# Minibinder mutations against an integrin beta-8-like target

The target is an integrin beta-8-like protein from Paramacrobiotus metropolitanus.

Target sequence: MLRLFLAVLFISGVTEFSASANPVNNTCIEPNPPERRIKYYINEWEPCSGRGTCVDGQCTSCRTWTTTSFGKTITLVTSGKYCECDNMSCPTFNGKVCAGHGRCDCGQCVCDEGYTFAECSEEKSVVQELIKMLTNDNKNQNKTST

Starting binder sequence: MNYSKYKSVEIKQVGKDEFEVNIRTEEGREVKKYTKKELKELKKELKKDYKKYVKEDSEESAKAIMTILSMLVQIRKIFRELDKKEKQ

Backbone model:
């Protein structure tokens, strides 16, 4: 961890990482960040992921970006201890975030009512039908079937 | 397969006899390519593994069951679409 931070901190274009020989103010830098797909405006080598302000070792003012395309407003909202969370970096299914049946909360989909799986890709009723089919498989579930 | 570590799985047809299983874990993304025959074999293995995990009572088995169900639903839909095309 410490050696990784020092190597990252010598990049001259990203001075907010502090290129010093000692870790400085690293309480605003996410330790051991998970491998991520490319996230919007995120830089794990910067304090607060480059998406907030480090004040007294705490991230504040996690940023919001808004753009309008074809009359639709798209808002990227960031949050979390290191501003590392957002509402857009969740699983996709059929090219849609949370399959178009949920909202993205810090990399986890919160599905609309009646939808399930991590990516909100299927209706609970369809899954319940599949479970019934798998349970009613001959001979090995219940000899007298319920 | 290590179903309990899967964050998401998407299965789709990418060619005439080519199907991709796109798996995301905490360690990254894996993409594995299957033929229709191999996808049928995967379906059989998933049903077998489902029966194994439903007998267990653990958080790991519950996660595995959810992943297996997601894969089976997707494979079932794929075969339904393939059957429609053959009848047309």

All structures and outcomes described here are computed predictions, plausible but not verified by measurement.

## Helix 2 and the surface around target F117

The first candidate introduces M66F and L69Q into helix 2 of the starting binder, the initial baseline. Both original residues contact target F117, and L69 also meets target L130 and I131. The pair is predicted to weaken binding. F66 still reaches F117, but Q69 loses L130, and its polar amide probably suits this hydrophobic patch poorly.

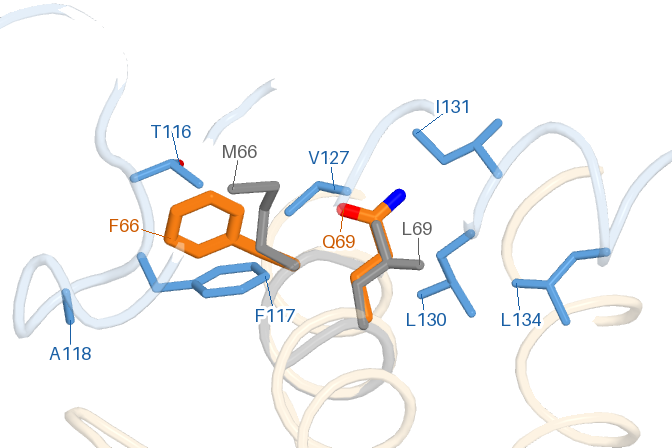
Binder mutations L69Q and M66F near target F117, L130 and I131, with old side chains in gray, new ones in orange and target residues in blue. In every panel, a dashed line is a polar contact in that particular model; a bond that most other predictions lack is treated as absent in the text.

The next candidate combines E10L, L69V, Q74M and K77V. Besides shortening L69, it replaces two contacts with target F93 (E10 and Q74), a hydrogen bond from E10 to the target N94 backbone, and a salt bridge from K77 to target E122. A large loss is predicted. The model cannot place this binder reliably, perhaps because polar anchors and hydrophobic bulk disappear together.

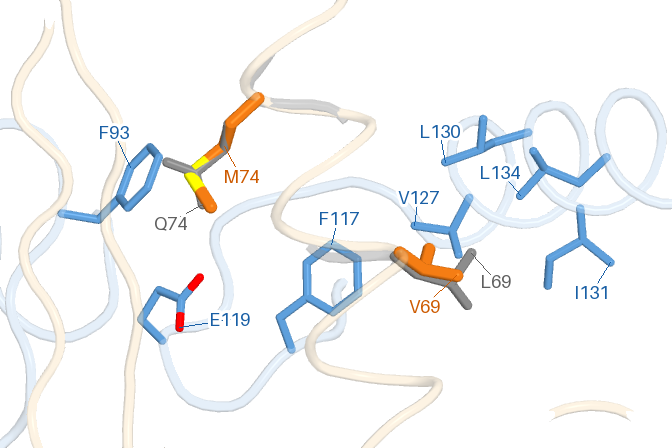
L69V and Q74M, overlaid on the baseline pose, near target F93, F117, L130 and I131.

S8M, L69M and Q74M put methionine at a strand 1 position that grazes target E119 and at the helix 2 contacts just described. The combination is predicted to be strongly deleterious. No dependable bound arrangement emerges, so contacts cannot explain the result.

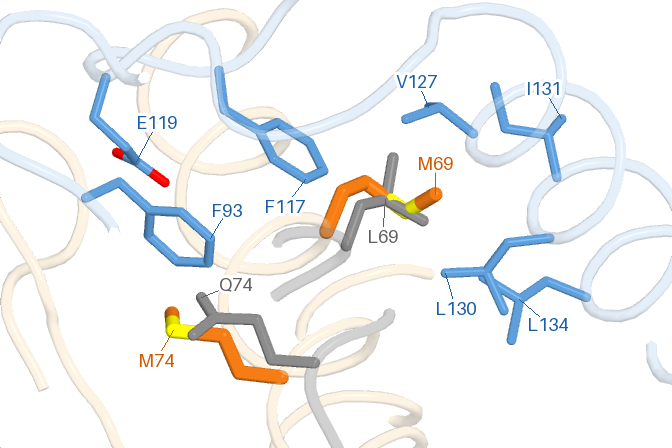
L69M and Q74M near target F93, F117, L130 and I131.

G28R, K51Y, S70Y and Q74Y follow. G28 has no lasting target contact, K51 in helix 1 forms a salt bridge with target D137, and S70 and Q74 lie against target F117 and F93, respectively. The predicted effect is neutral, and the baseline stands. R28 stays clear of the target, while the tyrosines add packing and hydrogen bonds: Y51 to the target L134 backbone, Y70 to E119 and Y74 to S121. These may be offset by E10 losing its contacts and L69 leaving F117.

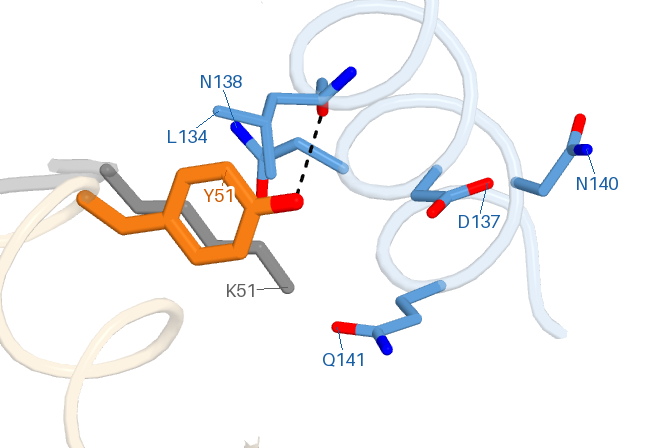
K51Y near target L134, D137 and N138.

Another candidate carries E10K, K47Y, L69P and V73Q. Alongside E10 and L69, it alters K47, which rests on target L134, and V73, which meets target F117 and E122. Binding is predicted to diminish sharply. The binder's placement becomes uncertain. Proline may distort helix 2, although the charge reversal at position 10 could also contribute.

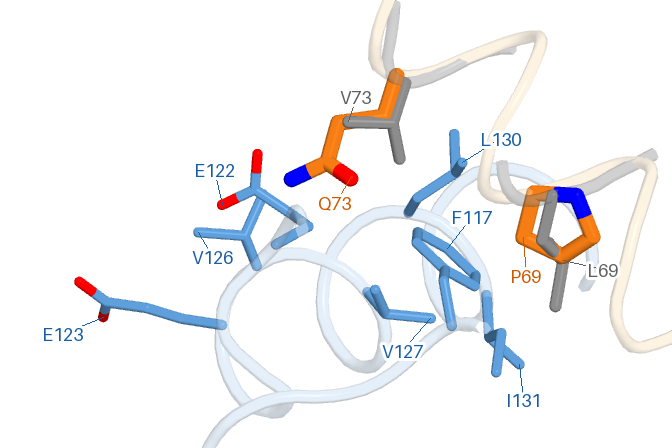
L69P and V73Q, overlaid on the baseline pose, near target F117, E122, L130 and I131.

## Strand 1 and the target loops

S8A, E26K and R80K alter peripheral residues: S8 and E26 only brush target E119 and E35, respectively, and R80 has no stable contact. The prediction is essentially unchanged, so none is retained. A8 meets target P91 and the binder E27 backbone bonds to target R37, while neither lysine engages much. These additions appear too modest to matter.

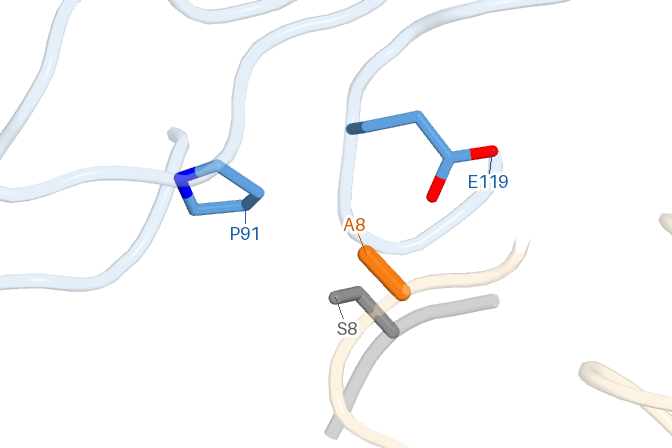
S8A near target P91 and E119.

S8N, E10M and V73A revisit the light contact with target E119, the anchor at target F93 and N94, and the valine against target F117 and E122. Together they are predicted to be deleterious. N8 makes only glancing contacts, M10 keeps packing but loses the hydrogen bond, and A73 no longer reaches F117. Either loss could account for the decline.

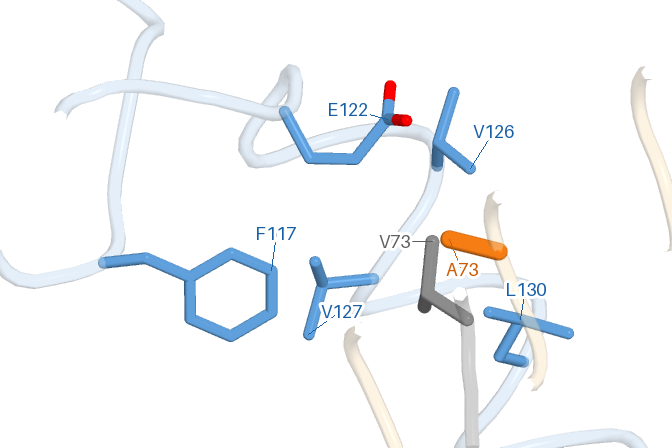
V73A near target F117, E122 and L130.

## The edges at target R37 and N138

R24D and K51F replace a strand 2 arginine that skims target P91 and the lysine paired with target D137. This candidate is predicted to strengthen binding and becomes the baseline. D24 forms a salt bridge with target R37, and F51 lies against target L134 and N138. Complementary charge at one edge and aromatic packing at the other plausibly outweigh the lost D137 pairing, though their shares cannot be separated.

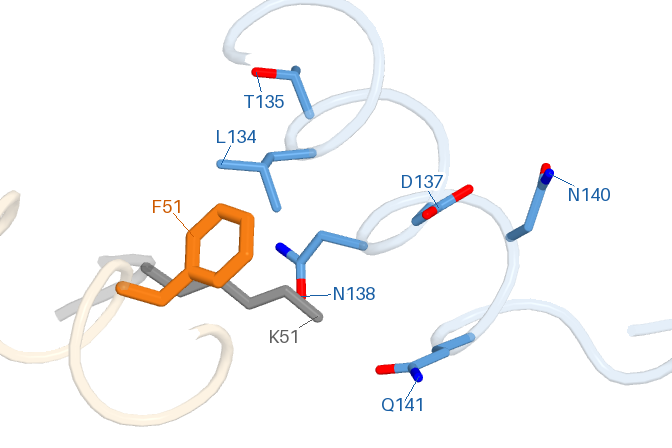
K51F near target L134, D137 and N138.

The following candidate adds K7R, E27K, R29M and T67N. K7 lightly touches target A118 and E119, R29 sits near the like-charged target R37, and E27 and T67 lack steady contacts. A gain is predicted, and all four mutations enter the baseline. M29 packs against R37, binder S8 settles against E119, and K27 and N67 remain unengaged. Relief of repulsion at position 29 may help, but R7 brings its own positive charge near R37, so the explanation is incomplete.

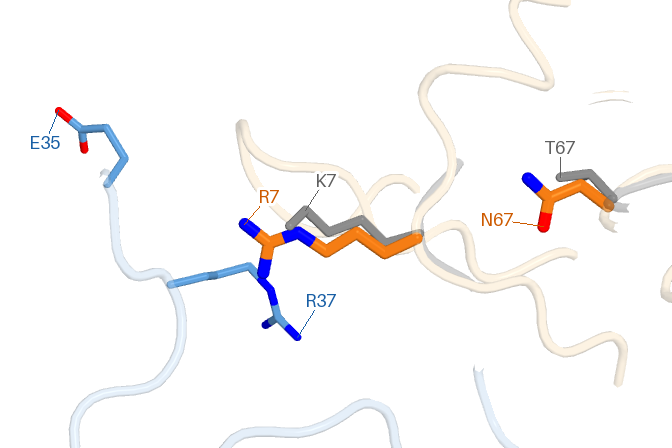
K7R and T67N, shown with target E35 and R37.

## Position 10 and target F93

E10H and F51Q change the glutamate at target F93 and N94 and the phenylalanine at target L134 and N138. The result is a predicted loss. H10 keeps F93 but not the hydrogen bond, and binder S8 leaves target E119. Q51 retains N138 and bonds to the L134 backbone, which is probably a poor exchange for a ring against the leucine.

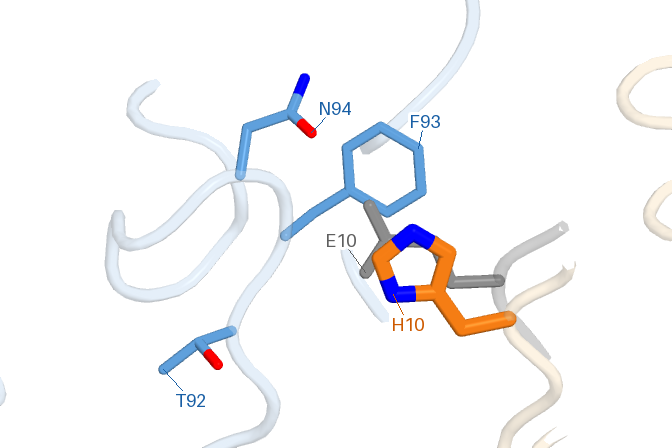
E10H near target T92, F93 and N94.

E10H appears again with S70M and R76I, at positions that contact target F117 and M133, respectively. This set is predicted to weaken binding greatly. The binder shifts: I76 lies against target V126, E129, L130 and M133, but H10 and M70 disengage and the D24 salt bridge to target R37 breaks. Extra contact along the target helix apparently cannot replace the hold on its loops.

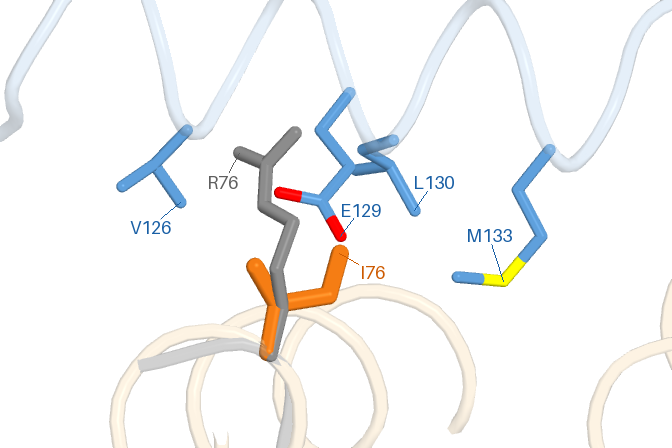
R76I near target V126, E129, L130 and M133, with the baseline binder overlaid on the new pose.

E10Q, D24E and K47I modify the bond to target N94, the salt bridge to target R37, and a lysine that now meets both target L134 and D137. They are predicted to diminish binding. Q10 bonds to the target T92 backbone instead, E24 touches R37 without a salt bridge, and I47 keeps only L134, which binder L72 leaves. The result at position 24 suggests that reach matters as well as charge.

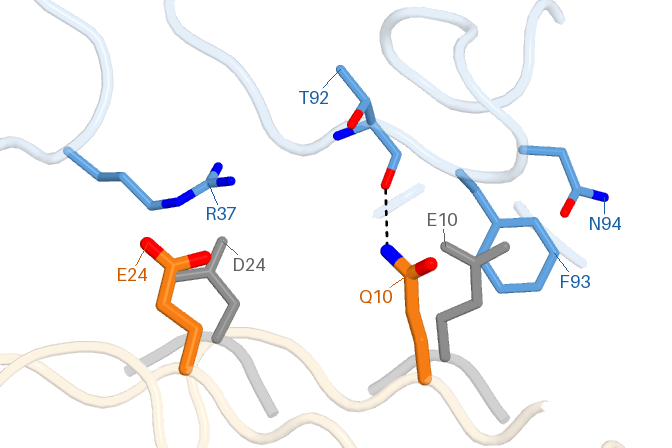
E10Q and D24E near target R37, T92, F93 and N94.

## Strand 2 and the helical contacts

T25Y, M66L, L69I and Q74M affect a threonine that grazes target R37 and the helix 2 residues on target F117, L130, I131 and F93. The predicted loss is large. Y25 makes no stable contact, L66 scarcely reaches F117, I69 loses L130, and M74 retains F93. Side-chain shape probably matters here, since both new residues at F117 remain hydrophobic.

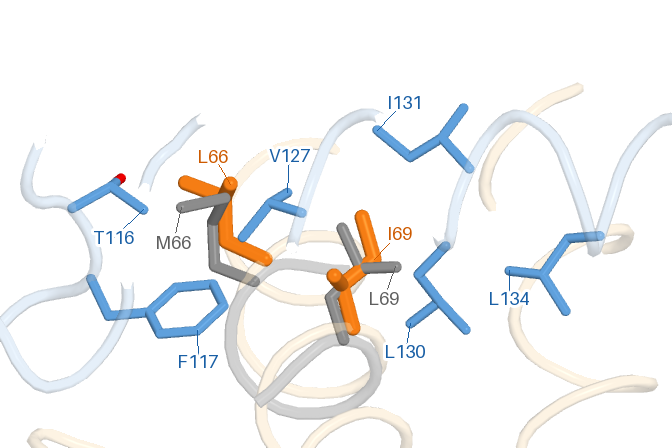
L69I and M66L near target F117, L130 and I131.

D24W and L69M replace the partner of target R37 and the leucine among target F117, L130 and I131. The effect is predicted to be deleterious. W24 contacts target R37 and I38, M69 keeps the leucine's contacts and adds target V127, and new hydrogen bonds form elsewhere. The missing salt bridge is a plausible cause, though a cost from methionine cannot be excluded.

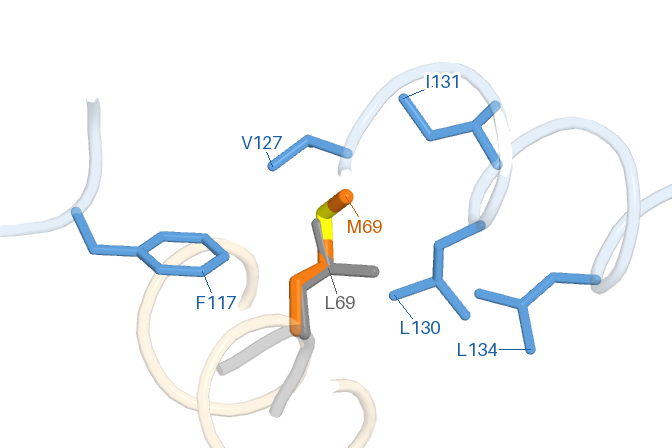
L69M near target F117, V127, L130 and I131.

D24R and F51K restore the starting residues opposite target R37 and L134, accompanied by M66D at target F117 and N67P at a noncontacting position. Weaker binding is predicted. R24 has no salt bridge, K51 keeps only target N138, and binder S8 and M29 lose their contacts. Charged D66 against F117 and a proline in helix 2 may add to the cost.

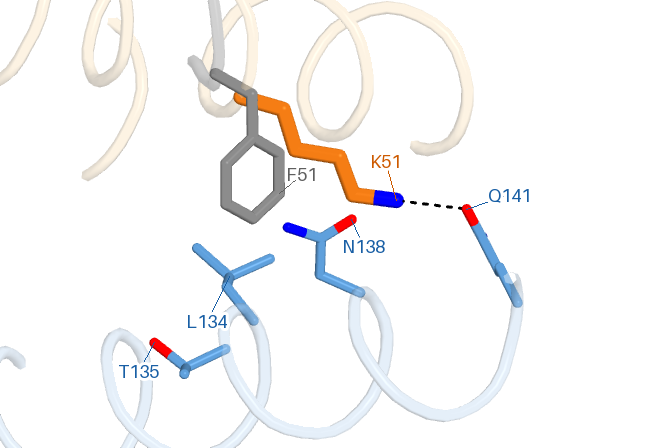
F51K near target L134, T135 and N138.

## The loops around target E35 and P91

S8A, E26N and N67V change a serine now touching target P91 and E119 and two residues without steady contacts. This candidate is predicted to boost binding and becomes the baseline. N26 bonds to the target E35 backbone and lies against E35 and R36. A8 keeps the serine's contacts, V67 stays off the target, and binder S70 bonds to E119 while M29 leaves target R37. Because S8A also appeared in a neutral candidate, N26 is a likelier contributor, though it is not tested alone.

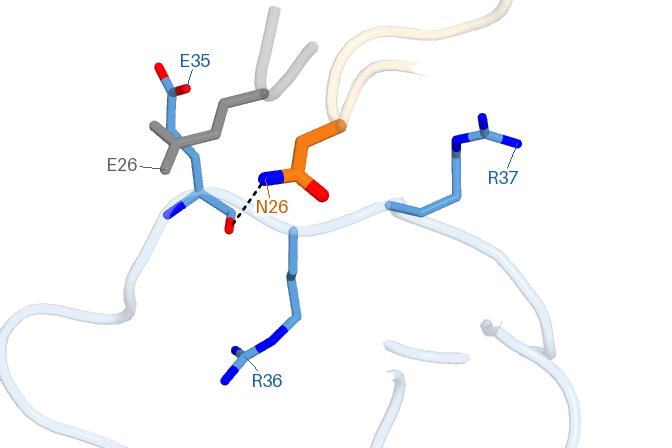
E26N near target E35, R36 and R37.

R7Y, E10D and Y50Q come next. R7 now contacts target P91 and bonds to the target S89 backbone, E10 holds target F93 and N94, and Y50 rests on target L134. Binding is predicted to weaken markedly. D10 preserves its contacts, but Y7 meets only target R37, Q50 scarcely reaches L134, and binder A8 and N26 lose P91 and E35, respectively. Loosening both ends of the interface probably explains the decline.

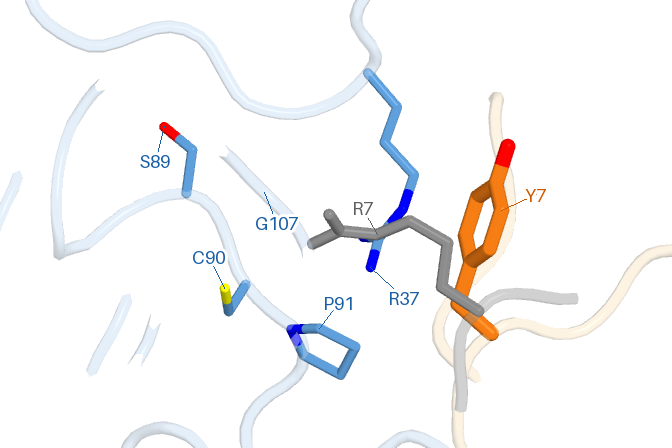
R7Y near target R37, S89 and P91.

E10V, Y50F, V73A and R76Y alter E10 and Y50 again, along with the valine on target F117, E122 and L130 and the arginine on target M133. A loss is predicted. F50 keeps target L134 and Y76 adds L130, but V10 and binder N26 lack their hydrogen bonds, and A73 only grazes L130. Alanine again seems too small to fill this site.

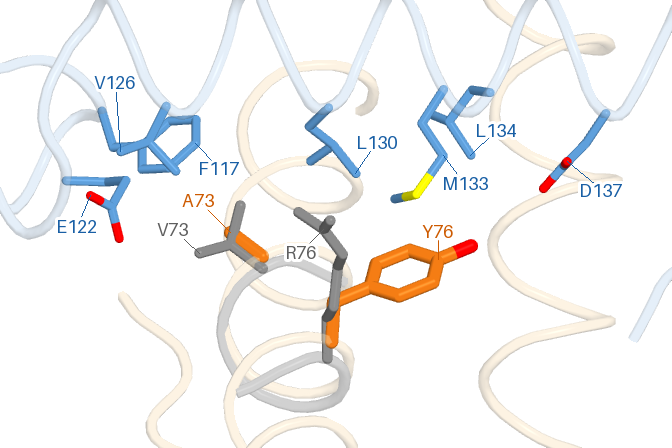
R76Y and V73A near target F117, E122, L130 and M133.

## What the predictions favor

The best design is the last baseline, carrying K7R, S8A, R24D, E26N, E27K, R29M, K51F and T67V. It has a confidently modelled interface and is predicted to bind far more strongly than the starting design.

Final binder sequence: MNYSKYRAVEIKQVGKDEFEVNIDTNKGMEVKKYTKKELKELKKELKKDYFKYVKEDSEESAKAIMVILSMLVQIRKIFRELDKKEKQ

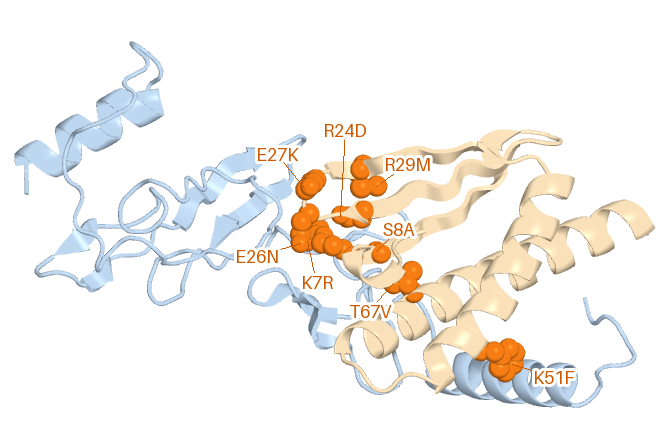
The final complex, with the target in pale blue, the binder in pale orange and side chains that differ from the start as orange spheres.

The predictions favor closely fitted hydrophobic side chains against target F117, L130, I131 and L134, supplied by binder M66, L69, L72 and V73. Every candidate that replaces L69 is predicted to lose, although always with other mutations present. At the end of the target helix, aromatic Y50 and F51 cover L134, and F51 reaches N138. Binder Q74 on target F93, R76 on M133 and K77 paired with E122 flank this core.

At the target loops, the predictions favor specific polar partners: a short acid at binder position 24 for R37, and hydrogen bonds from binder R7, E10 and N26 to the backbones of S89, N94 and E35. A small residue at position 8 fits between P91 and E119.

The predictions argue against polar residues or proline in the helix 2 core, shrinking V73, methionine at position 74, and replacing E10 or D24. Because all mutations are tested in groups, these preferences are inferences, and added contacts alone do not ensure a predicted gain.